The binder covers a mixed surface on its target, a carrier domain-containing protein. Leucines and valines from the target's helices form a nonpolar patch beside a serine, and acidic side chains from helices and loops lie around it.

Target sequence: MTTTTSTTVTLADLTRMLRESAGEEEGIDLDGDVLDTPFLELGYDSLALLQVIGEVQRTYGISVPDDAVVDAETPRALLELINSGQGNEA

The binder is a helical minibinder of 89 residues.

Starting sequence: SLIMRAMVKMLQYAAKLQQRYIDLVDDDDLRKEAAELKSKIESLAKEIDKARKAGNATLEDLQDYIRRYRKLHERVNKIRRKAKRELAQ

A model of the two together, with the target as the first chain:
């Protein structure tokens, strides 16, 4: 069993990276209940998401499959992909 | 061509969103804006997807797609804000 620093990416981690990479849309509260709100309704386009996902991969040392990235419509879906990708030992 | 696939997927979602606003809002001008935007979104998505599948898009083509995609996304955001205000009343 390898003891590693927790690598579970949280919603707060994702929203911080979204703010840093693409800003925060007027009238949108990223600290609210956004887990199932489509990224498009949060004001983010796919280019911003790809930038954030690249930063997540670099920061946490993980790999997210390209096809899965395209299908992640909501923060919940993206976090599930990110956190399952951290399980490369599976 | 991950970028092209991502743009197509987001454009498809954006078209669905515009149709939702067309169905829900009472403002005729906003519905017309959403319908016009939906048409442009669908056209661009089809064009990008065709180029992606053909595998012959140049870097200049990609830069043009990104520029046009970002312009449409700006319109998507503006319509979303107007629709949210109307529906929130």
């Amino acid at each position: 069993m390898t003891t590693t620093t927790s690598t579970t990416v949280t919603l707060a981690d994702l929203t911080r990276m979204l703010r840093e990479s693409a800003g925060e849309e007027e009238g949108i509260d990223l600290d609210g209940d956004v887990l199932d709100t489509p990224f498009l309704e949060l004001g983010y386009d796919s280019l911003a998401l790809l930038q954030v996902i690249g930063e997540v991969q670099r920061t946490y040392g993980i790999s997210v499959p390209d096809d899965a990235v395209v299908d992640a419509e909501t923060p919940r879906a993206l976090l599930e992909l990110i956190n399952s990708g951290q399980g490369n030992e599976a | 061509s991950l970028i092209m696939r991502a743009m197509v997927k987001m454009l498809q979602y954006a078209a669905k969103l515009q149709q939702r606003y067309i169905d829900l809002v009472d403002d005729d001008d906003l519905r017309k804006e959403a319908a016009e935007l939906k048409s442009k979104i669908e056209s661009l998505a089809k064009e990008i997807d065709k180029a992606r599948k053909a595998g012959n898009a140049t870097l200049e083509d990609l830069q043009d797609y990104i520029r046009r995609y970002r312009k449409l996304h700006e319109r998507v955001n503006k319509i979303r804000r107007k629709a949210k205000r109307e529906l929130a009343q």

Binder helix 1 runs across target L40, S46, L50 and V70 and makes salt bridges with target E41, D67 and D71. Binder helix 3 covers the target segment from G43 to L47 and reaches target E25. All structures and binding outcomes described here come from computational prediction, not from measurement. Each trial makes a substitution in the parent sequence, meaning the best binder up to that point.

## Trial 1: Y13R

Y13R, in binder helix 1, is predicted to strengthen binding greatly. The tyrosine rests against target L40, whereas the arginine donates a hydrogen bond to the backbone of target V70 and lies against target E73. Its long, positively charged side chain probably suits a site that offers a backbone carbonyl among acidic residues.

Other contacts shift too: binder A6 meets target V69 and binder A14 meets target L40, while binder K9 loses its salt bridge with target D71. Y13R becomes part of the parent sequence.

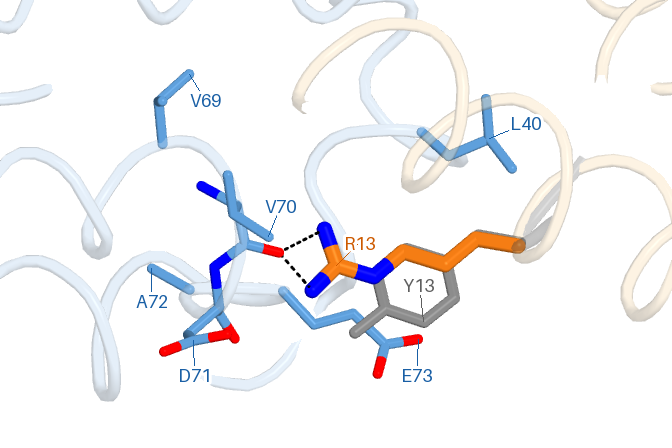
Y13R, with the old side chain in gray, the new one in orange, and target residues including L40, V70 and E73 in blue. Only one of the repeated predictions is pictured each time, with dashes for its possible hydrogen bonds; the discussion ignores those that don't recur across predictions.

## Trial 2: K9M

K9M, one helical turn away, scores below the parent sequence. Both side chains contact target V70, but the backbone hydrogen bond between binder A6 and target S46 disappears. Methionine gains no new partner and removes a positive charge near an acidic stretch of the target, which may add to the cost. K9 is retained.

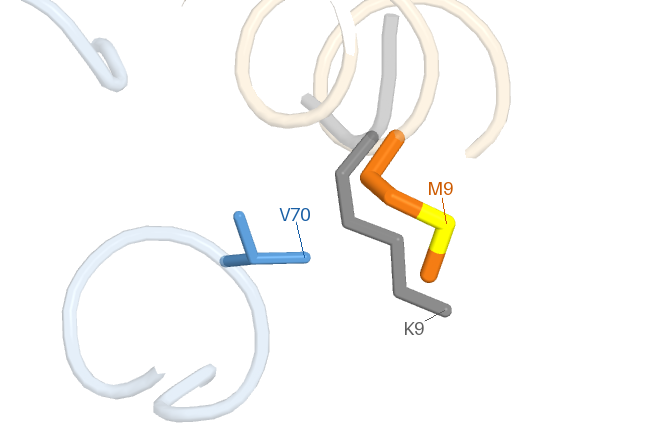
K9M beside target V70.

## Trial 3: R13K

The predicted effect of R13K is negative. Lysine keeps the positive charge and the contact with target E73, but not the hydrogen bond to the backbone of target V70. Binder I3, A6 and L17 also lose packing contacts. Charge alone appears insufficient here, perhaps because lysine lacks the reach and geometry of arginine's guanidinium group. The parent sequence keeps R13.

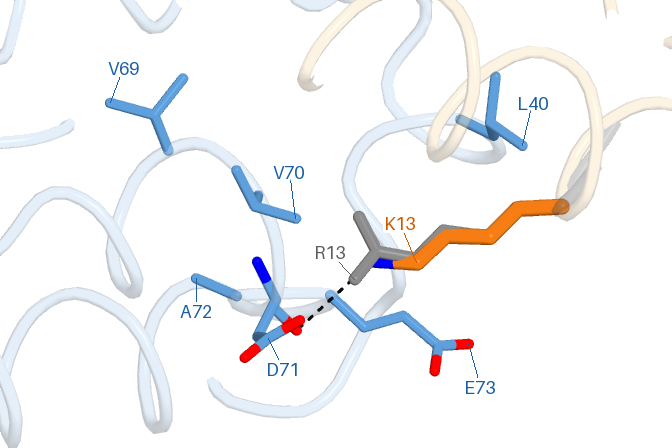
R13K with target L40 and the target segment from V69 to E73.

## Trial 4: R13M

R13M is computed to be unfavorable. Methionine still lies against target E73, but its side chain cannot donate a hydrogen bond to the backbone of target V70. Binder K9 gains a salt bridge with target E73, which apparently does not make up for the missing arginine. The substitution is discarded.

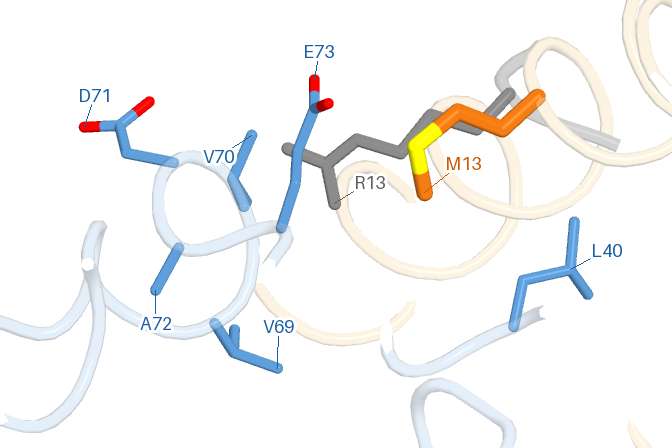
R13M near target V70, D71 and E73.

## Trial 5: M10W

M10W, in helix 1, leaves predicted binding about the same. Methionine sits against target L40, D45 and S46. Tryptophan keeps the L40 and D45 contacts and adds a hydrogen bond to the backbone of target Y44.

Meanwhile, binder I3 and R70 lose contact with target L47, as does binder L17 with target E41. The bulky ring seems to fit at the expense of packing elsewhere, so gains and losses may cancel. M10 stays.

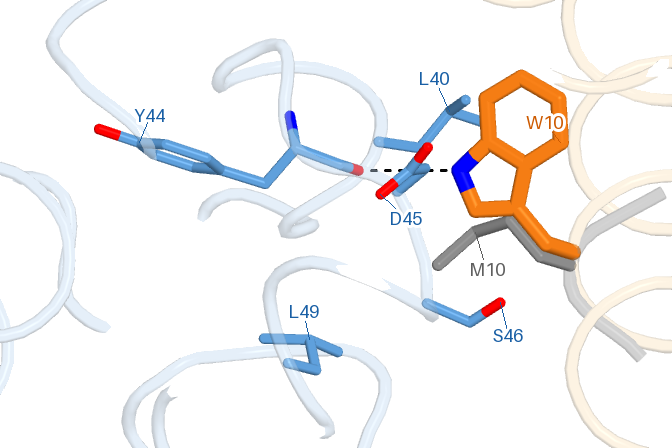
M10W among target L40, Y44, D45, S46 and L49.

## Trial 6: R13I

With R13I, predicted binding is much weaker. The binder can no longer be placed reliably on the target, so no new contacts can be assigned. Isoleucine cannot reproduce arginine's hydrogen bond to target V70, and its short, β-branched side chain may also sit poorly in this helix. The parent sequence is unchanged.

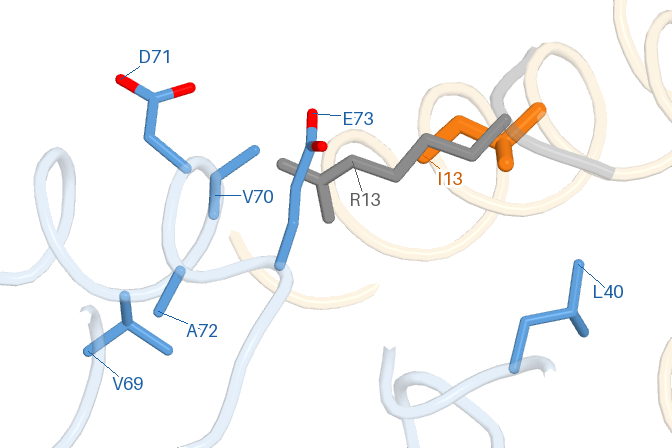
R13I shown with target L40, V70 and E73.

## Trial 7: R13L

R13L is predicted to weaken binding. Leucine touches target E73 but offers no hydrogen bond to target V70. Binder L2 and A6 lose contact with target V69, and binder A6 loses its backbone hydrogen bond to target S46.

R13 is kept. Neither tyrosine, lysine, methionine, isoleucine nor leucine matches it, which suggests that its bond to the target backbone is an important part of its advantage.

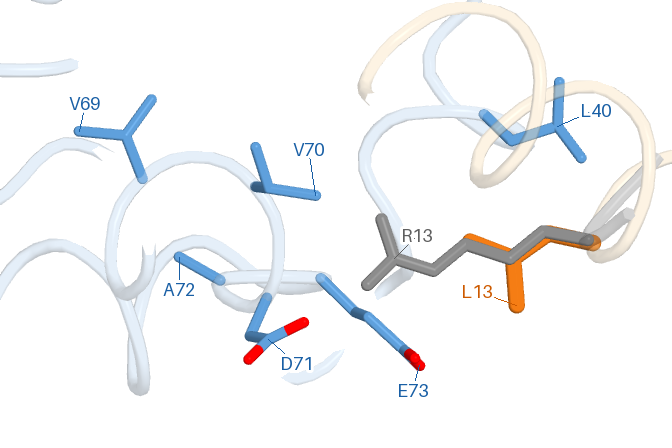
R13L alongside target V69, V70 and E73.

## Trial 8: H73Q

H73Q, in binder helix 3, scores below the parent sequence. Histidine contacts target D45 and forms a hydrogen bond with the backbone of target G43. Glutamine preserves only the D45 contact, and binder I3 separates from target L47. Although glutamine can form hydrogen bonds, the more rigid imidazole ring may present its donor better to this loop. H73 remains.

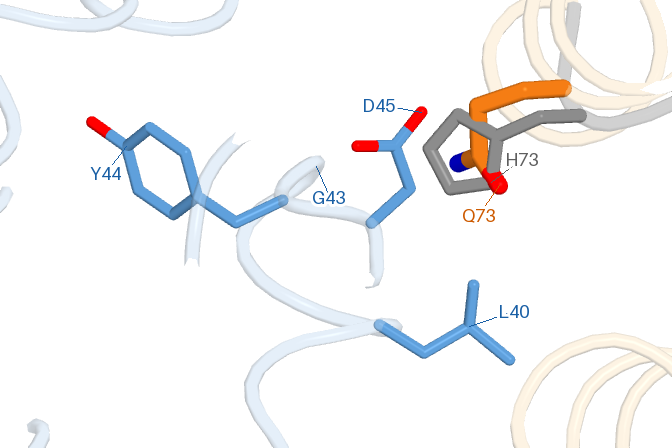
H73Q with target L40, G43, Y44 and D45.

## Trial 9: R81H

R81H, farther along helix 3, is computed to be unfavorable. Arginine forms a salt bridge with target E25, whereas histidine only grazes target E25 and E26. Contacts also lapse between binder A6 and target V69 and between binder L17 and target E41. This trial cannot separate the lost charge pair from those more distant changes. R81 is retained.

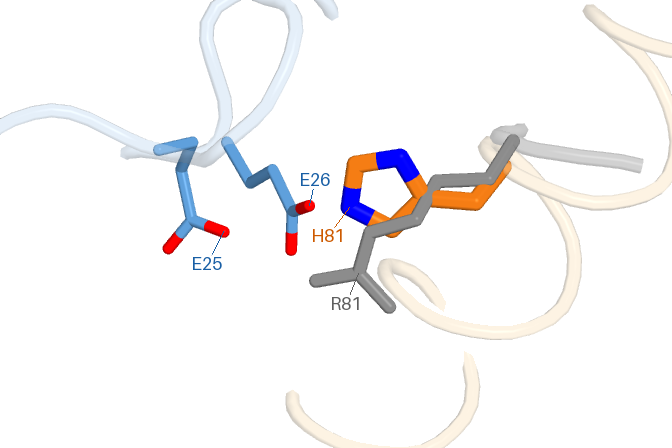
R81H near target E25 and E26.

## Trial 10: Y69H

The predicted effect of Y69H, in helix 3, is roughly neutral. Tyrosine lies against target D45 and L47 and forms hydrogen bonds with the backbone and side chain of target S46. Histidine contacts target D45 and S46 without those bonds.

Helix 1 adjusts, gaining contacts with target L50 and D71 while losing others with target V69 and D45. A smaller aromatic ring may be adequate here, or the adjustments may offset the missing bonds. The parent sequence keeps Y69.

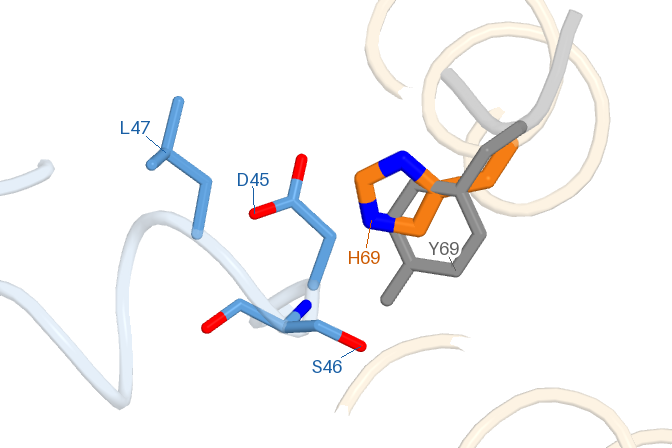
Y69H beside target D45, S46 and L47.

## Trial 11: Q18L

Q18L, in helix 1, is predicted to strengthen binding. Neither side chain makes a lasting contact with the target, so direct interactions do not explain the result. Leucine favors helices and might stabilize the binder or alter how its helices sit together.

Elsewhere, binder A6 reaches target L50, binder I66 reaches target L47, and binder K9 regains its salt bridge with target D71. Packing against target V69 and the hydrogen bond from binder H73 to target G43 are lost. Q18L joins Y13R in the parent sequence.

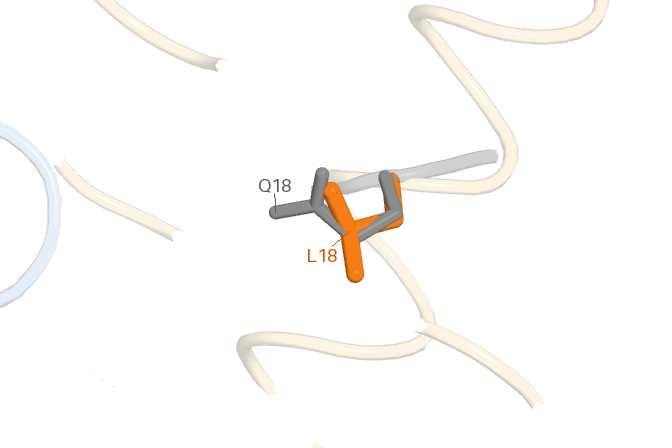
Q18L, with no target residue close enough to be drawn.

## Trial 12: A6H

A6H, in helix 1, is computed to be favorable. Alanine makes a backbone hydrogen bond to target S46 and touches target L50. Histidine keeps these interactions, adds a further hydrogen bond to S46, and packs against target S46, L49 and V69. Its ring probably fills space that alanine leaves open while offering the serine a polar partner.

Nearby, binder M7 gains a backbone hydrogen bond to target S46, and binder M10 reaches target L49. Binder H73 trades its contacts with target L40 and Y44 for the bond to G43, and binder K9 releases target D71. A6H is carried forward.

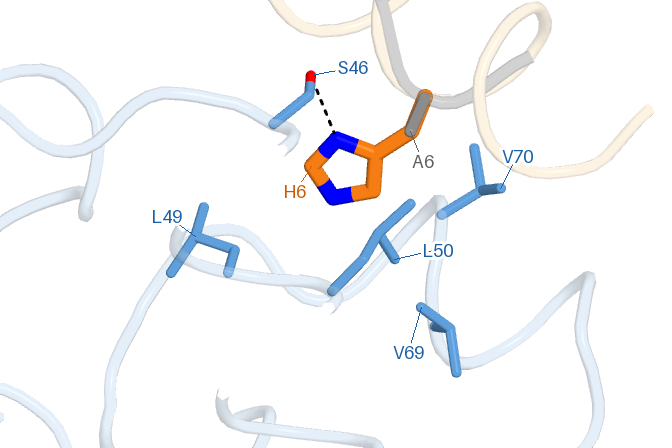
A6H among target S46, L49, L50, V69 and V70.

## Trial 13: Y69R

Y69R scores far below the parent sequence. Arginine contacts only target D45, giving up the tyrosine's packing on target S46 and L47 and its hydrogen bonds to S46. Binder H6 also loses its backbone hydrogen bond to that serine, and binder M10 and R70 lose contact with target L49 and L47, respectively.

Since histidine is tolerated here in an earlier parent sequence, the position may depend more on an aromatic ring's fit than on tyrosine's hydrogen bonds. Y69 stays.

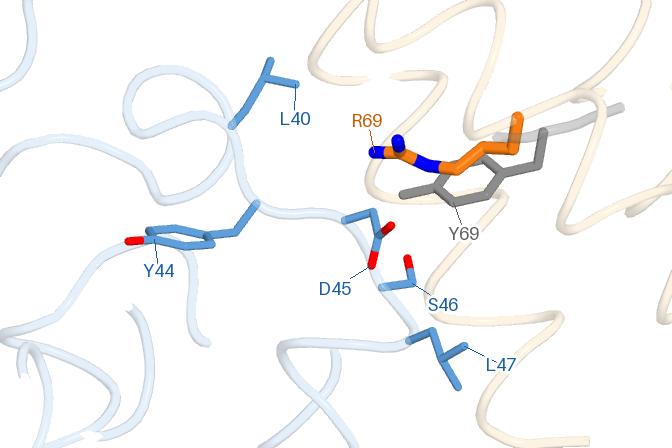
Y69R with target L40, Y44, D45, S46 and L47.

## Trial 14: R81I

R81I scores about level with the parent sequence. Isoleucine only brushes target E25, so the salt bridge is gone, and binder R80 no longer packs against that glutamate.

The bridge from position 81 therefore seems dispensable, at least in this parent sequence. The cost of R81H may instead reflect its other lost contacts or its different sequence background. R81I is not adopted.

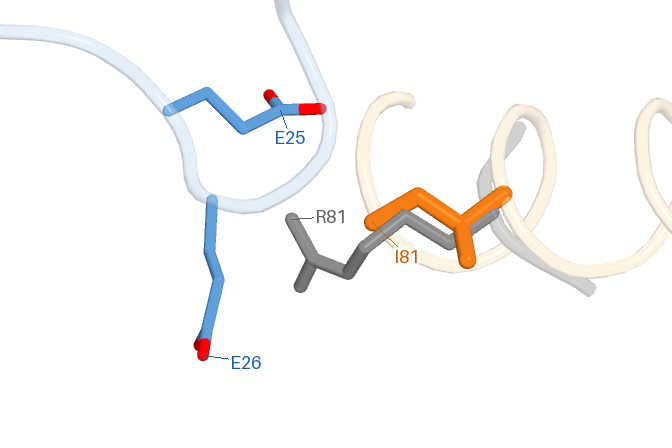
R81I beside target E25 and E26.

## Trial 15: R5K

Predicted binding is essentially unchanged by R5K, near the start of helix 1. Lysine preserves both the salt bridge with target D67 and the contact with target V70, and binder H6 now touches V70 as well. Unlike position 13, this site appears content with either long, positively charged side chain. R5 is kept.

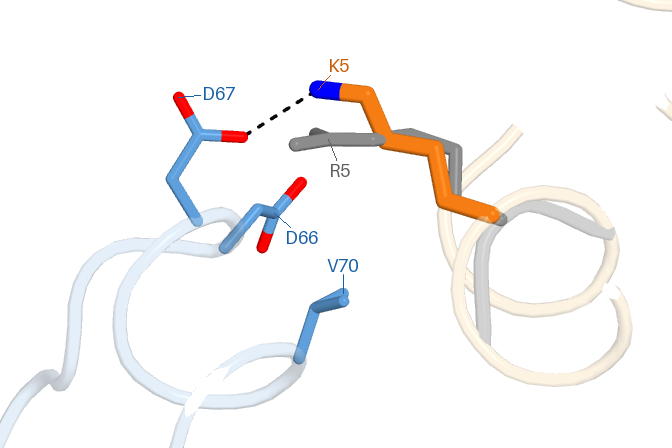
R5K near target D66, D67 and V70.

## Trial 16: R70W

The predicted effect of R70W, in helix 3, is strongly negative. In the parent sequence, arginine pairs with target D45 and rests against target L47. With tryptophan, the prediction yields no dependable arrangement of the complex. Lost charge pairing and the bulk of a rigid ring are plausible causes, but there are no reliable contacts to confirm either. R70 remains.

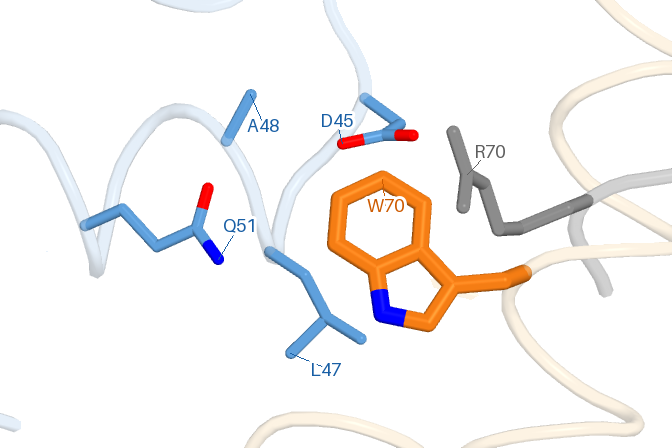
R70W shown with target D45, L47, A48 and Q51.

## The resulting design

The best design is that of trial 12, which carries A6H, Y13R and Q18L. It scores far above the starting design, and its interface is predicted with confidence.

Final sequence: SLIMRHMVKMLQRAAKLLQRYIDLVDDDDLRKEAAELKSKIESLAKEIDKARKAGNATLEDLQDYIRRYRKLHERVNKIRRKAKRELAQ

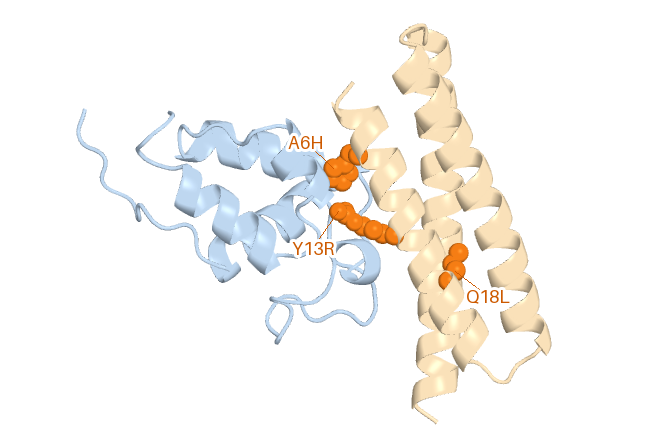
The final complex, with the target in pale blue, the binder in pale orange, and the side chains introduced by A6H, Y13R and Q18L as orange spheres.

The predictions favor a binder that surrounds target S46 with hydrogen-bonding groups while covering the neighboring leucines. Histidine at binder position 6 does both, supported by nonpolar side chains at positions 2, 3, 10 and 17. On helix 3, they favor an aromatic ring at position 69, either tyrosine or histidine, and histidine at position 73 to reach the target backbone. Away from the interface, leucine is preferred to glutamine at position 18.

Toward the target's acidic residues, the predictions generally favor positive side chains, though the demands differ by site. Binder position 13 does best with arginine, which reaches the backbone of target V70, while position 5 accepts arginine or lysine. Binder R70 pairs with target D45. Binder R20 and R80 also form salt bridges, although no trial tests them, and position 81 can do without its own when it holds isoleucine.

The substitutions most strongly disfavored are isoleucine or the original tyrosine at binder position 13, arginine at 69 and tryptophan at 70. The predictions also argue against lysine, methionine or leucine at 13, methionine at 9, glutamine at 73 and histidine at 81.